# Editing a minibinder against a cytosolic protein from Sporolactobacillaceae

Target, a cytosolic protein from Sporolactobacillaceae: MGMMSKLSAFFNSHVETSERNEDETLRTHYYKTTKDKLMDGIQSLIASEERFSLLDASKERGEISVNVVRGKKGFLVITVVNVRPFKTSVDISFTVEKGMNLGYGQKMIRQFYQRLDKEYTFVGVGINEQ

Starting minibinder: EEDEEEVERRLRRRRQRRIISQFIYIASRHADDGGRREVRELYRQLRNMPDDDSDDAAFARFMRRLLELLA

Predicted complex (target, then binder):
Amino acid sequence: MGMMSKLSAFFNSHVETSERNEDETLRTHYYKTTKDKLMDGIQSLIASEERFSLLDASKERGEISVNVVRGKKGFLVITVVNVRPFKTSVDISFTVEKGMNLGYGQKMIRQFYQRLDKEYTFVGVGINEQ
Amino acid sequence: EEDEEEVERRLRRRRQRRIISQFIYIASRHADDGGRREVRELYRQLRNMPDDDSDDAAFARFMRRLLELLA
């Protein structure tokens, strides 16, 4: 019972990208570049905005964790996976610390992707066939 | 042969790790001092876990522990 309630609260406060997301704008983006370059670029993007405070970055795991400290406070987690030579995925998740996202996390994710799409060669969104 | 199934398994595993990382991060903000120490240990274990298709049970164990800490 307590575990089910915690899971429900998490999903109400959580938004993420995925390969087959019902929202097409939240499907995983792929870029024609390397994991290392994308990791560096994403960290620069984080550093350029006052609302973000970098918490951890691991190139080995392809993970960047960010504390959102202005606006709707919460946690931003970005994962970068090289799936083939020069084909690298970026997935983004955001959880608000209090309340519900109410579109805030979706907008943040779309803004992230929009900025990445301008810096790197976008080669597609996730697998929509099947 | 095309390893499309293997690529999809790798991506699924990465998503599992990303979800665990998200829970660890959230748990670290809501845990008391004892819980924070345990959260740091879980983070270390996840960081050292191999990337191969080794064990869905290991990821289930991580999630169970994290949900208990968030209780």

All structures and outcomes here were computed rather than measured, and real binding may differ.

## 1. p.Ser21Arg

The first edit evaluated was p.Ser21Arg, and the variant was predicted to bind far more tightly than the starting design. Ser21, in the binder's first helix, had only grazed target Glu63. Arginine hydrogen-bonded to target Ser65 and lay against Phe75 and Val77, so its length probably let it cover strand surface that serine could not reach. This variant became the template.

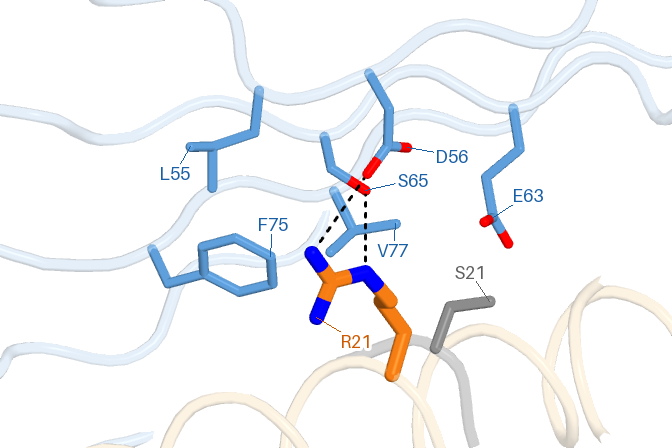
Close-up of p.Ser21Arg, with the old side chain gray, the new one orange and target residues, including Glu63, Ser65, Phe75 and Val77, blue. These views use one predicted model apiece and draw its polar contacts as dashes; the text follows the consensus of the predictions, so the two can differ.

## 2. p.Leu11Phe and p.Arg29Gly

As for p.Leu11Phe with p.Arg29Gly, the binder ended up with far weaker predicted binding. Phe11 kept leucine's contacts with target Val81 and Val83 and added Ser89. Further along the first helix, glycine gave up Arg29's salt bridge to target Glu97. That loss, together with glycine's tendency to loosen helices, was a plausible cause, although neither edit was tested alone. The template stayed.

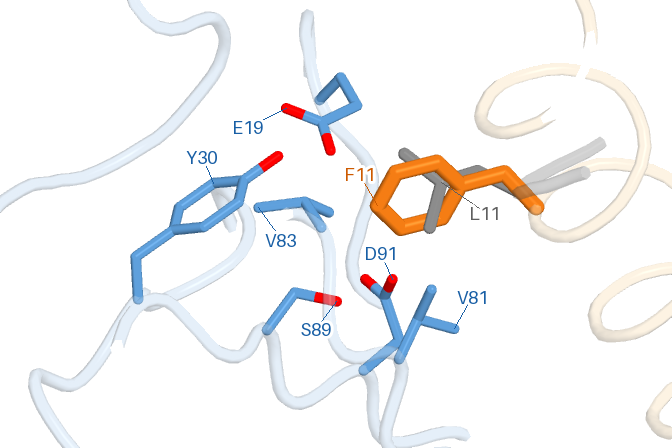
Close-up of p.Leu11Phe with target Val81, Val83 and Ser89.

## 3. p.Arg18Phe and p.Tyr25Glu

The variant carrying p.Arg18Phe and p.Tyr25Glu was expected to bind much less tightly than the template. Arg18, midway along the first helix, had rested on target Val77, Thr79, Asp91 and Ser93 and hydrogen-bonded to Thr79. The binder now docked differently, and Phe18, unable to make that bond, met target Glu63, Ile64, Val77 and Thr79. Glu25 lost tyrosine's contact with target Phe75. Either edit could have done the damage, and both were dropped.

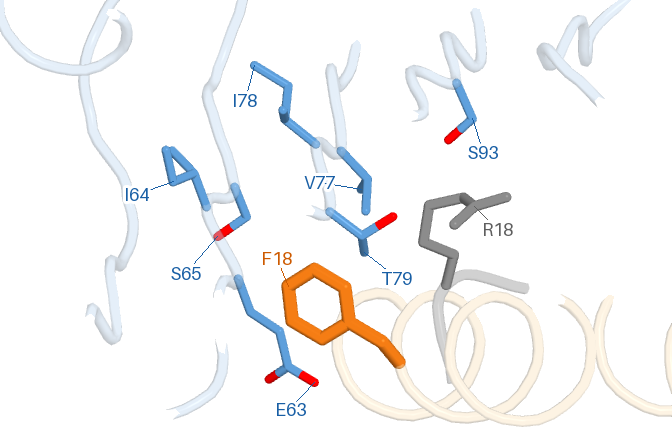
Close-up of p.Arg18Phe with target Glu63, Ile64, Val77 and Thr79.

## 4. p.Arg18His

On its own, p.Arg18His rendered the binder far less sticky in the prediction. No reliable binding arrangement emerged, so histidine's contacts could not be read. Being shorter and mostly uncharged, it probably could not replace arginine's reach across the target's strands to Thr79 and Asp91. Arg18 was retained.

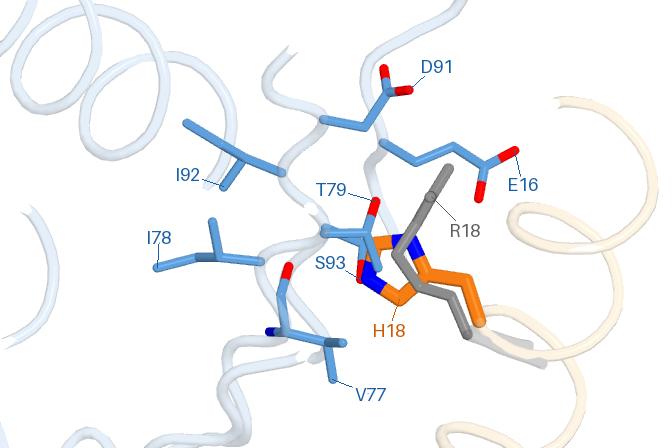
Close-up of p.Arg18His with target Val77, Thr79, Asp91 and Ser93.

## 5. p.Arg15Lys

Against the target, p.Arg15Lys made for a binder of about unchanged predicted affinity. Lysine preserved this first-helix position's salt bridge to target Glu16 and also packed against it, suggesting that either long, positive side chain could serve. The template kept Arg15.

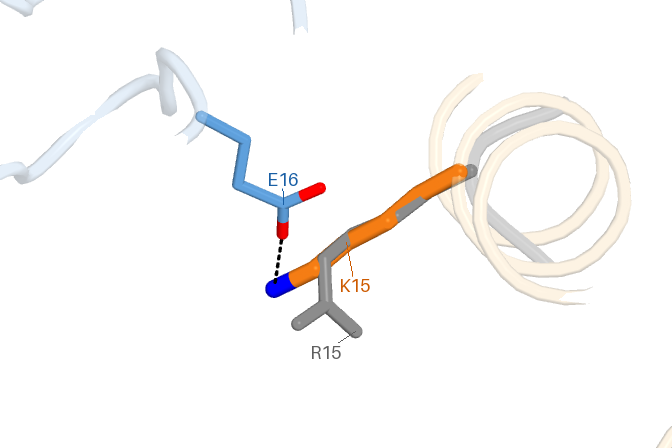
Close-up of p.Arg15Lys with target Glu16.

## 6. p.Leu11Phe and p.Tyr43Leu

Next came p.Leu11Phe with p.Tyr43Leu, and the result was modelled to bind about as tightly as the template. Phe11 again touched target Val81, Val83 and Ser89, while Leu43, in the second helix, lost tyrosine's hydrogen bond to target Asp56. Unless the effects cancelled, both edits were tolerated, which pointed toward p.Arg29Gly as the likelier problem in variant 2. Neither was carried forward.

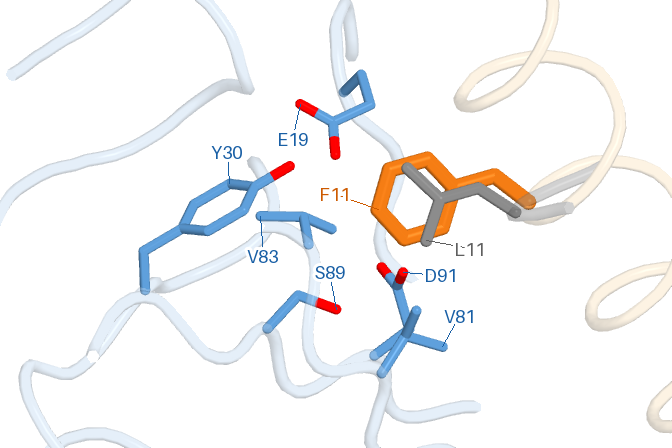
Close-up of p.Leu11Phe with target Val81, Val83 and Ser89.

## 7. p.Glu1Tyr and p.Arg18His

With p.Glu1Tyr and p.Arg18His, the binder ended up far worse in computed binding. The template's N-terminal Glu1 had formed a salt bridge with target Arg84, but this variant could not be placed on the target with confidence. Since His18 alone had done the same, the tyrosine's effect remained unknown. The template was kept.

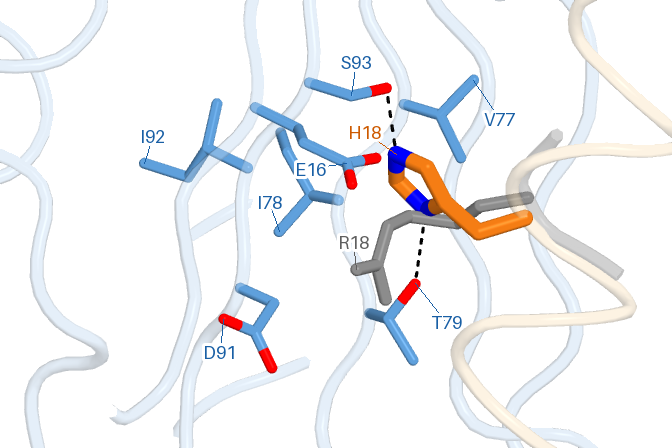
Close-up of p.Arg18His with target Val77, Thr79, Asp91 and Ser93.

## 8. p.Arg18Ile and p.Leu67Ile

The variant combining p.Arg18Ile and p.Leu67Ile was predicted to hold the target much less tightly. Its position on the target was again uncertain. Isoleucine could not supply Arg18's hydrogen bond to target Thr79, and its branching may have disturbed the third helix, where Leu67 had touched target Met3 and Leu7. The pattern at position 18 made that edit the stronger suspect. Both were discarded.

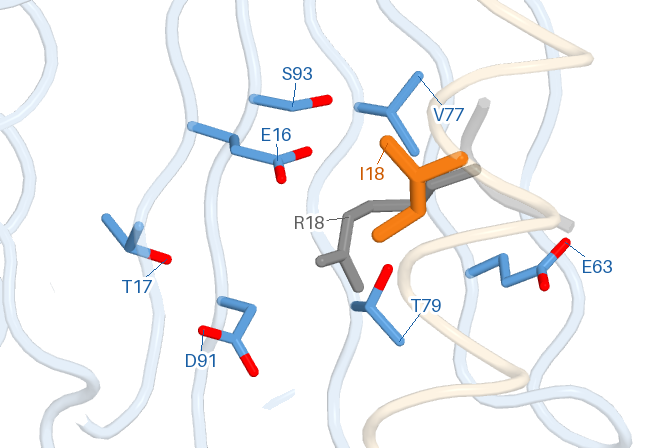
Close-up of p.Arg18Ile with target Val77, Thr79, Asp91 and Ser93.

## 9. p.Glu68Asn and p.Leu70Tyr

Together, p.Glu68Asn and p.Leu70Tyr left the binder less sticky in the model. Both lay at the end of the third helix. Asn68 only brushed target Met3, as glutamate had, and Tyr70 kept leucine's packing and backbone hydrogen bond with target Lys6. These unchanged contacts did not explain the decline, though the binder's first helix both gained and lost contacts. The template stood.

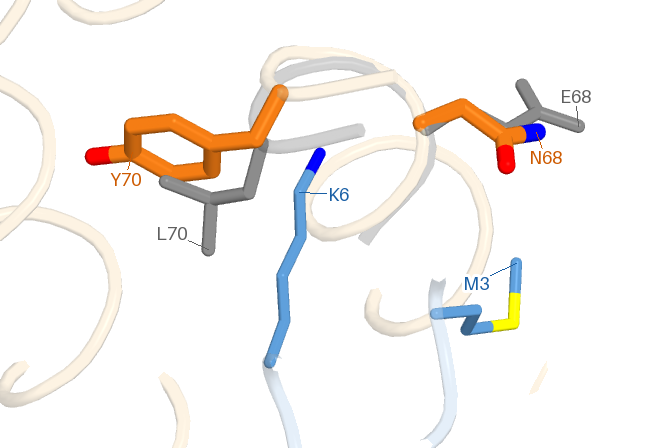
Close-up of p.Leu70Tyr and p.Glu68Asn with target Met3 and Lys6.

## 10. p.Leu70Phe

Against the target, p.Leu70Phe made for a far worse predicted binder. Phenylalanine still leaned on target Lys6, but the backbone hydrogen bond to it disappeared. Taken with the previous variant, this suggested that a bulky ring fitted the helix end less well than leucine, so Leu70 remained.

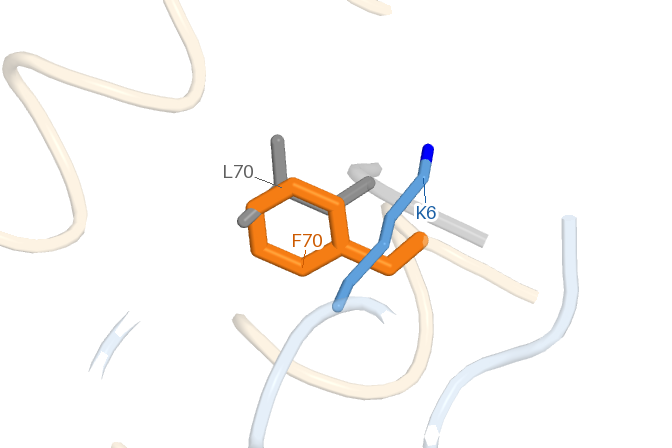
Close-up of p.Leu70Phe with target Lys6.

## 11. p.Arg10Met

The edit under evaluation was p.Arg10Met, which gave a looser binder in the prediction. Arg10, early in the first helix, had hydrogen-bonded to the backbone of target Asn82. Methionine instead packed on target Val81 and Val83, while binder Leu11 lost touch with Val83. The new nonpolar contact apparently did not repay those losses, and the edit was dropped.

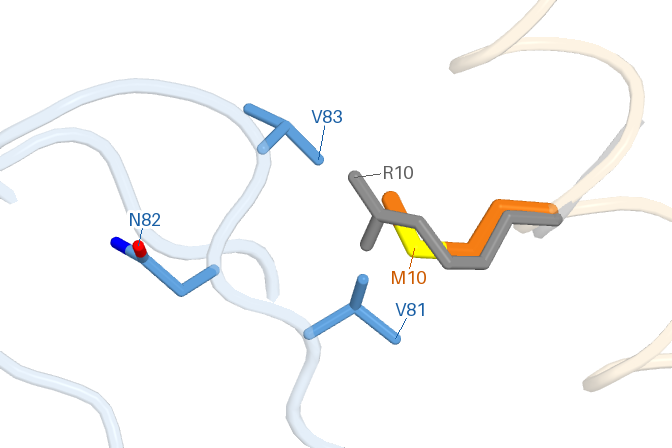
Close-up of p.Arg10Met with target Val81, Asn82 and Val83.

## 12. p.Ile26Tyr

As for p.Ile26Tyr, the binder ended up with better predicted binding. Both side chains, late in the first helix, rested on target Phe10, but a broad aromatic ring may have matched it better. Elsewhere, binder Arg17 and Arg18 gained salt bridges to target Glu63 and Glu16, respectively, though similar bridges had appeared in variants that did not improve. This variant became the template.

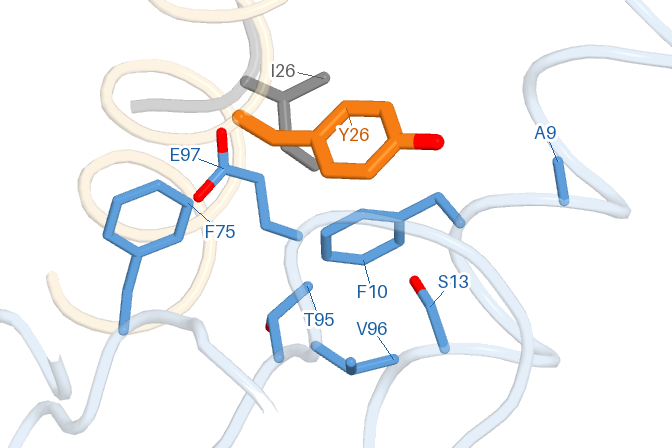
Close-up of p.Ile26Tyr with target Phe10, Phe75 and Thr95.

## 13. p.Glu4Asp

The p.Glu4Asp variant was expected to bind about as tightly as the new template. Shortening this acidic side chain near the start of the first helix exchanged a hydrogen bond to target Asn128 for a salt bridge to target Arg84. The trade seemed roughly even, and Glu4 stayed.

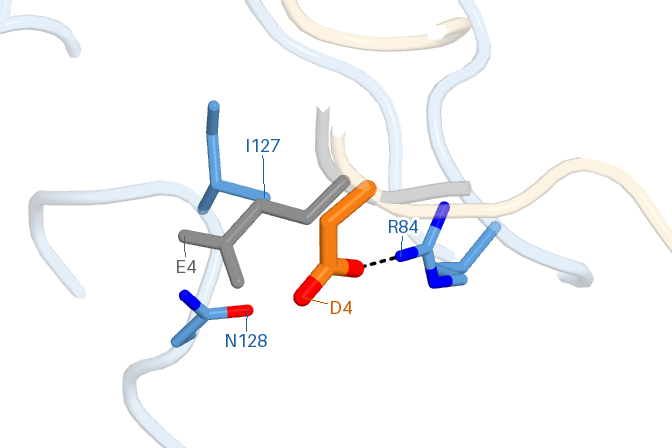
Close-up of p.Glu4Asp with target Arg84 and Asn128.

## 14. p.Arg15Ala

In the model, p.Arg15Ala rendered the binder less sticky toward the target. Alanine made no lasting contact, so the salt bridge to target Glu16 vanished, as did the one from binder Arg18. Since lysine had been tolerated here, a positive charge within reach of Glu16 was probably what mattered. The template was unchanged.

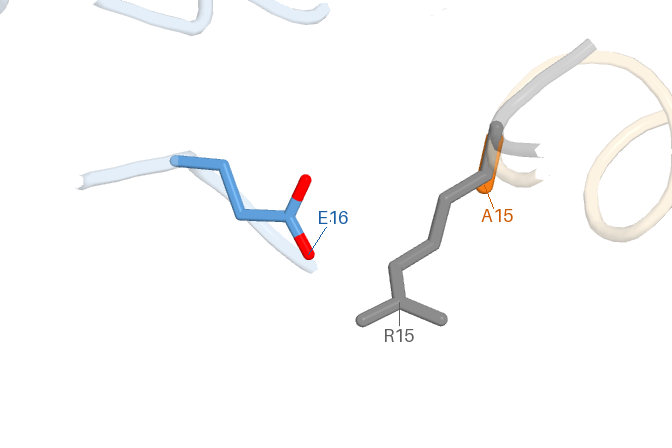
Close-up of p.Arg15Ala with target Glu16.

## 15. p.Phe23Leu and p.Tyr25Trp

Against the target, p.Phe23Leu with p.Tyr25Trp made for a better predicted binder. Leu23 kept phenylalanine's contact with target Phe10. Tyr25 had lain on target Leu55, Ser65, Phe75 and Val77, hydrogen-bonding to Ser65, whereas tryptophan covered Gly74, Phe75, Thr95 and Glu97. Binder Arg21 regained contact with target Phe75 but lost salt bridges to Asp56 and Glu63. The larger ring may have suited its new patch, but neither edit was isolated. Both entered the template.

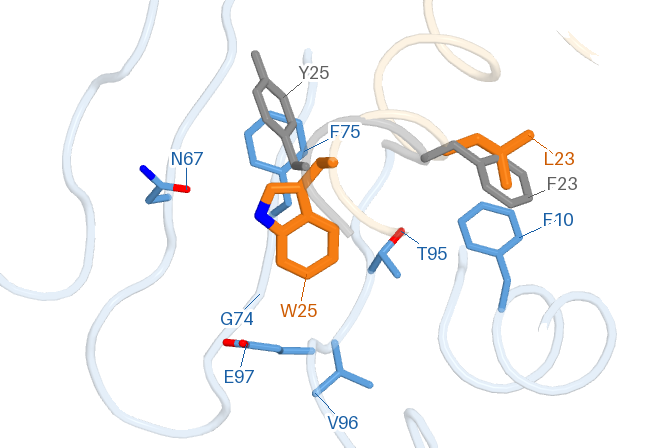
Close-up of p.Tyr25Trp and p.Phe23Leu with target Phe10, Gly74, Phe75, Thr95 and Glu97.

## 16. p.Arg17Met and p.Gln22Ser

The pair evaluated here was p.Arg17Met and p.Gln22Ser, and the resulting binder was predicted to be far looser than the template. Met17 lost arginine's salt bridge to target Glu63 and its packing on Arg61. Gln22 had hydrogen-bonded to target Ser93 and Thr95 and to the backbones of Phe75 and Ser93, while the shorter serine merely touched Phe10. Losing that network was a likely cause, although Met17 could have contributed. Neither edit was kept.

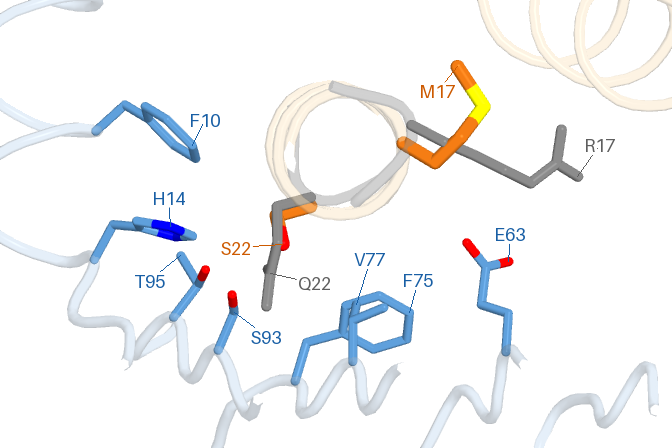
Close-up of p.Gln22Ser and p.Arg17Met with target Phe10, Glu63, Phe75, Ser93 and Thr95.

## The final design and what the target wants

The best design was variant 15, carrying p.Ser21Arg, p.Phe23Leu, p.Tyr25Trp and p.Ile26Tyr. Its interface was modelled with confidence, and its predicted binding was far better than at the start.

Final sequence: EEDEEEVERRLRRRRQRRIIRQLIWYASRHADDGGRREVRELYRQLRNMPDDDSDDAAFARFMRRLLELLA

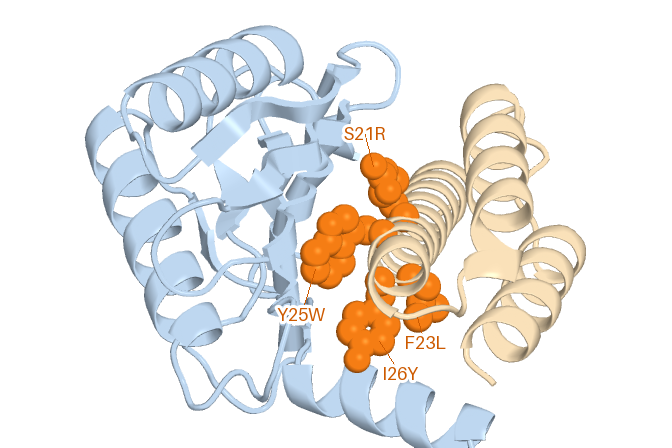
The whole final complex, with the target pale blue, the binder pale orange and side chains that differ from the start as orange spheres.

The predictions favored a binder whose first helix laid long side chains across the target's strands. At its center, they favored Arg18 over target Thr79 and Asp91, Arg21 against target Phe75, and Gln22 bonding to target Ser93 and Thr95. Around these, they favored arginine or lysine at 15 for target Glu16 and Arg10 for the backbone of target Asn82. Paired edits gave weaker support for Arg17 facing target Glu63 and Arg29 facing target Glu97.

Nonpolar side chains were favored in particular places: leucine or phenylalanine at 11 on target Val81 and Val83, Tyr26 on target Phe10, and Trp25, tested only with Leu23, over target Phe75 and Thr95. The predictions argued against replacing Arg18, removing the charge at 10 or 15, or putting an aromatic ring at 70 beside target Lys6. Less certainly, they also disfavored glycine at 29, glutamate at 25 and serine at 22.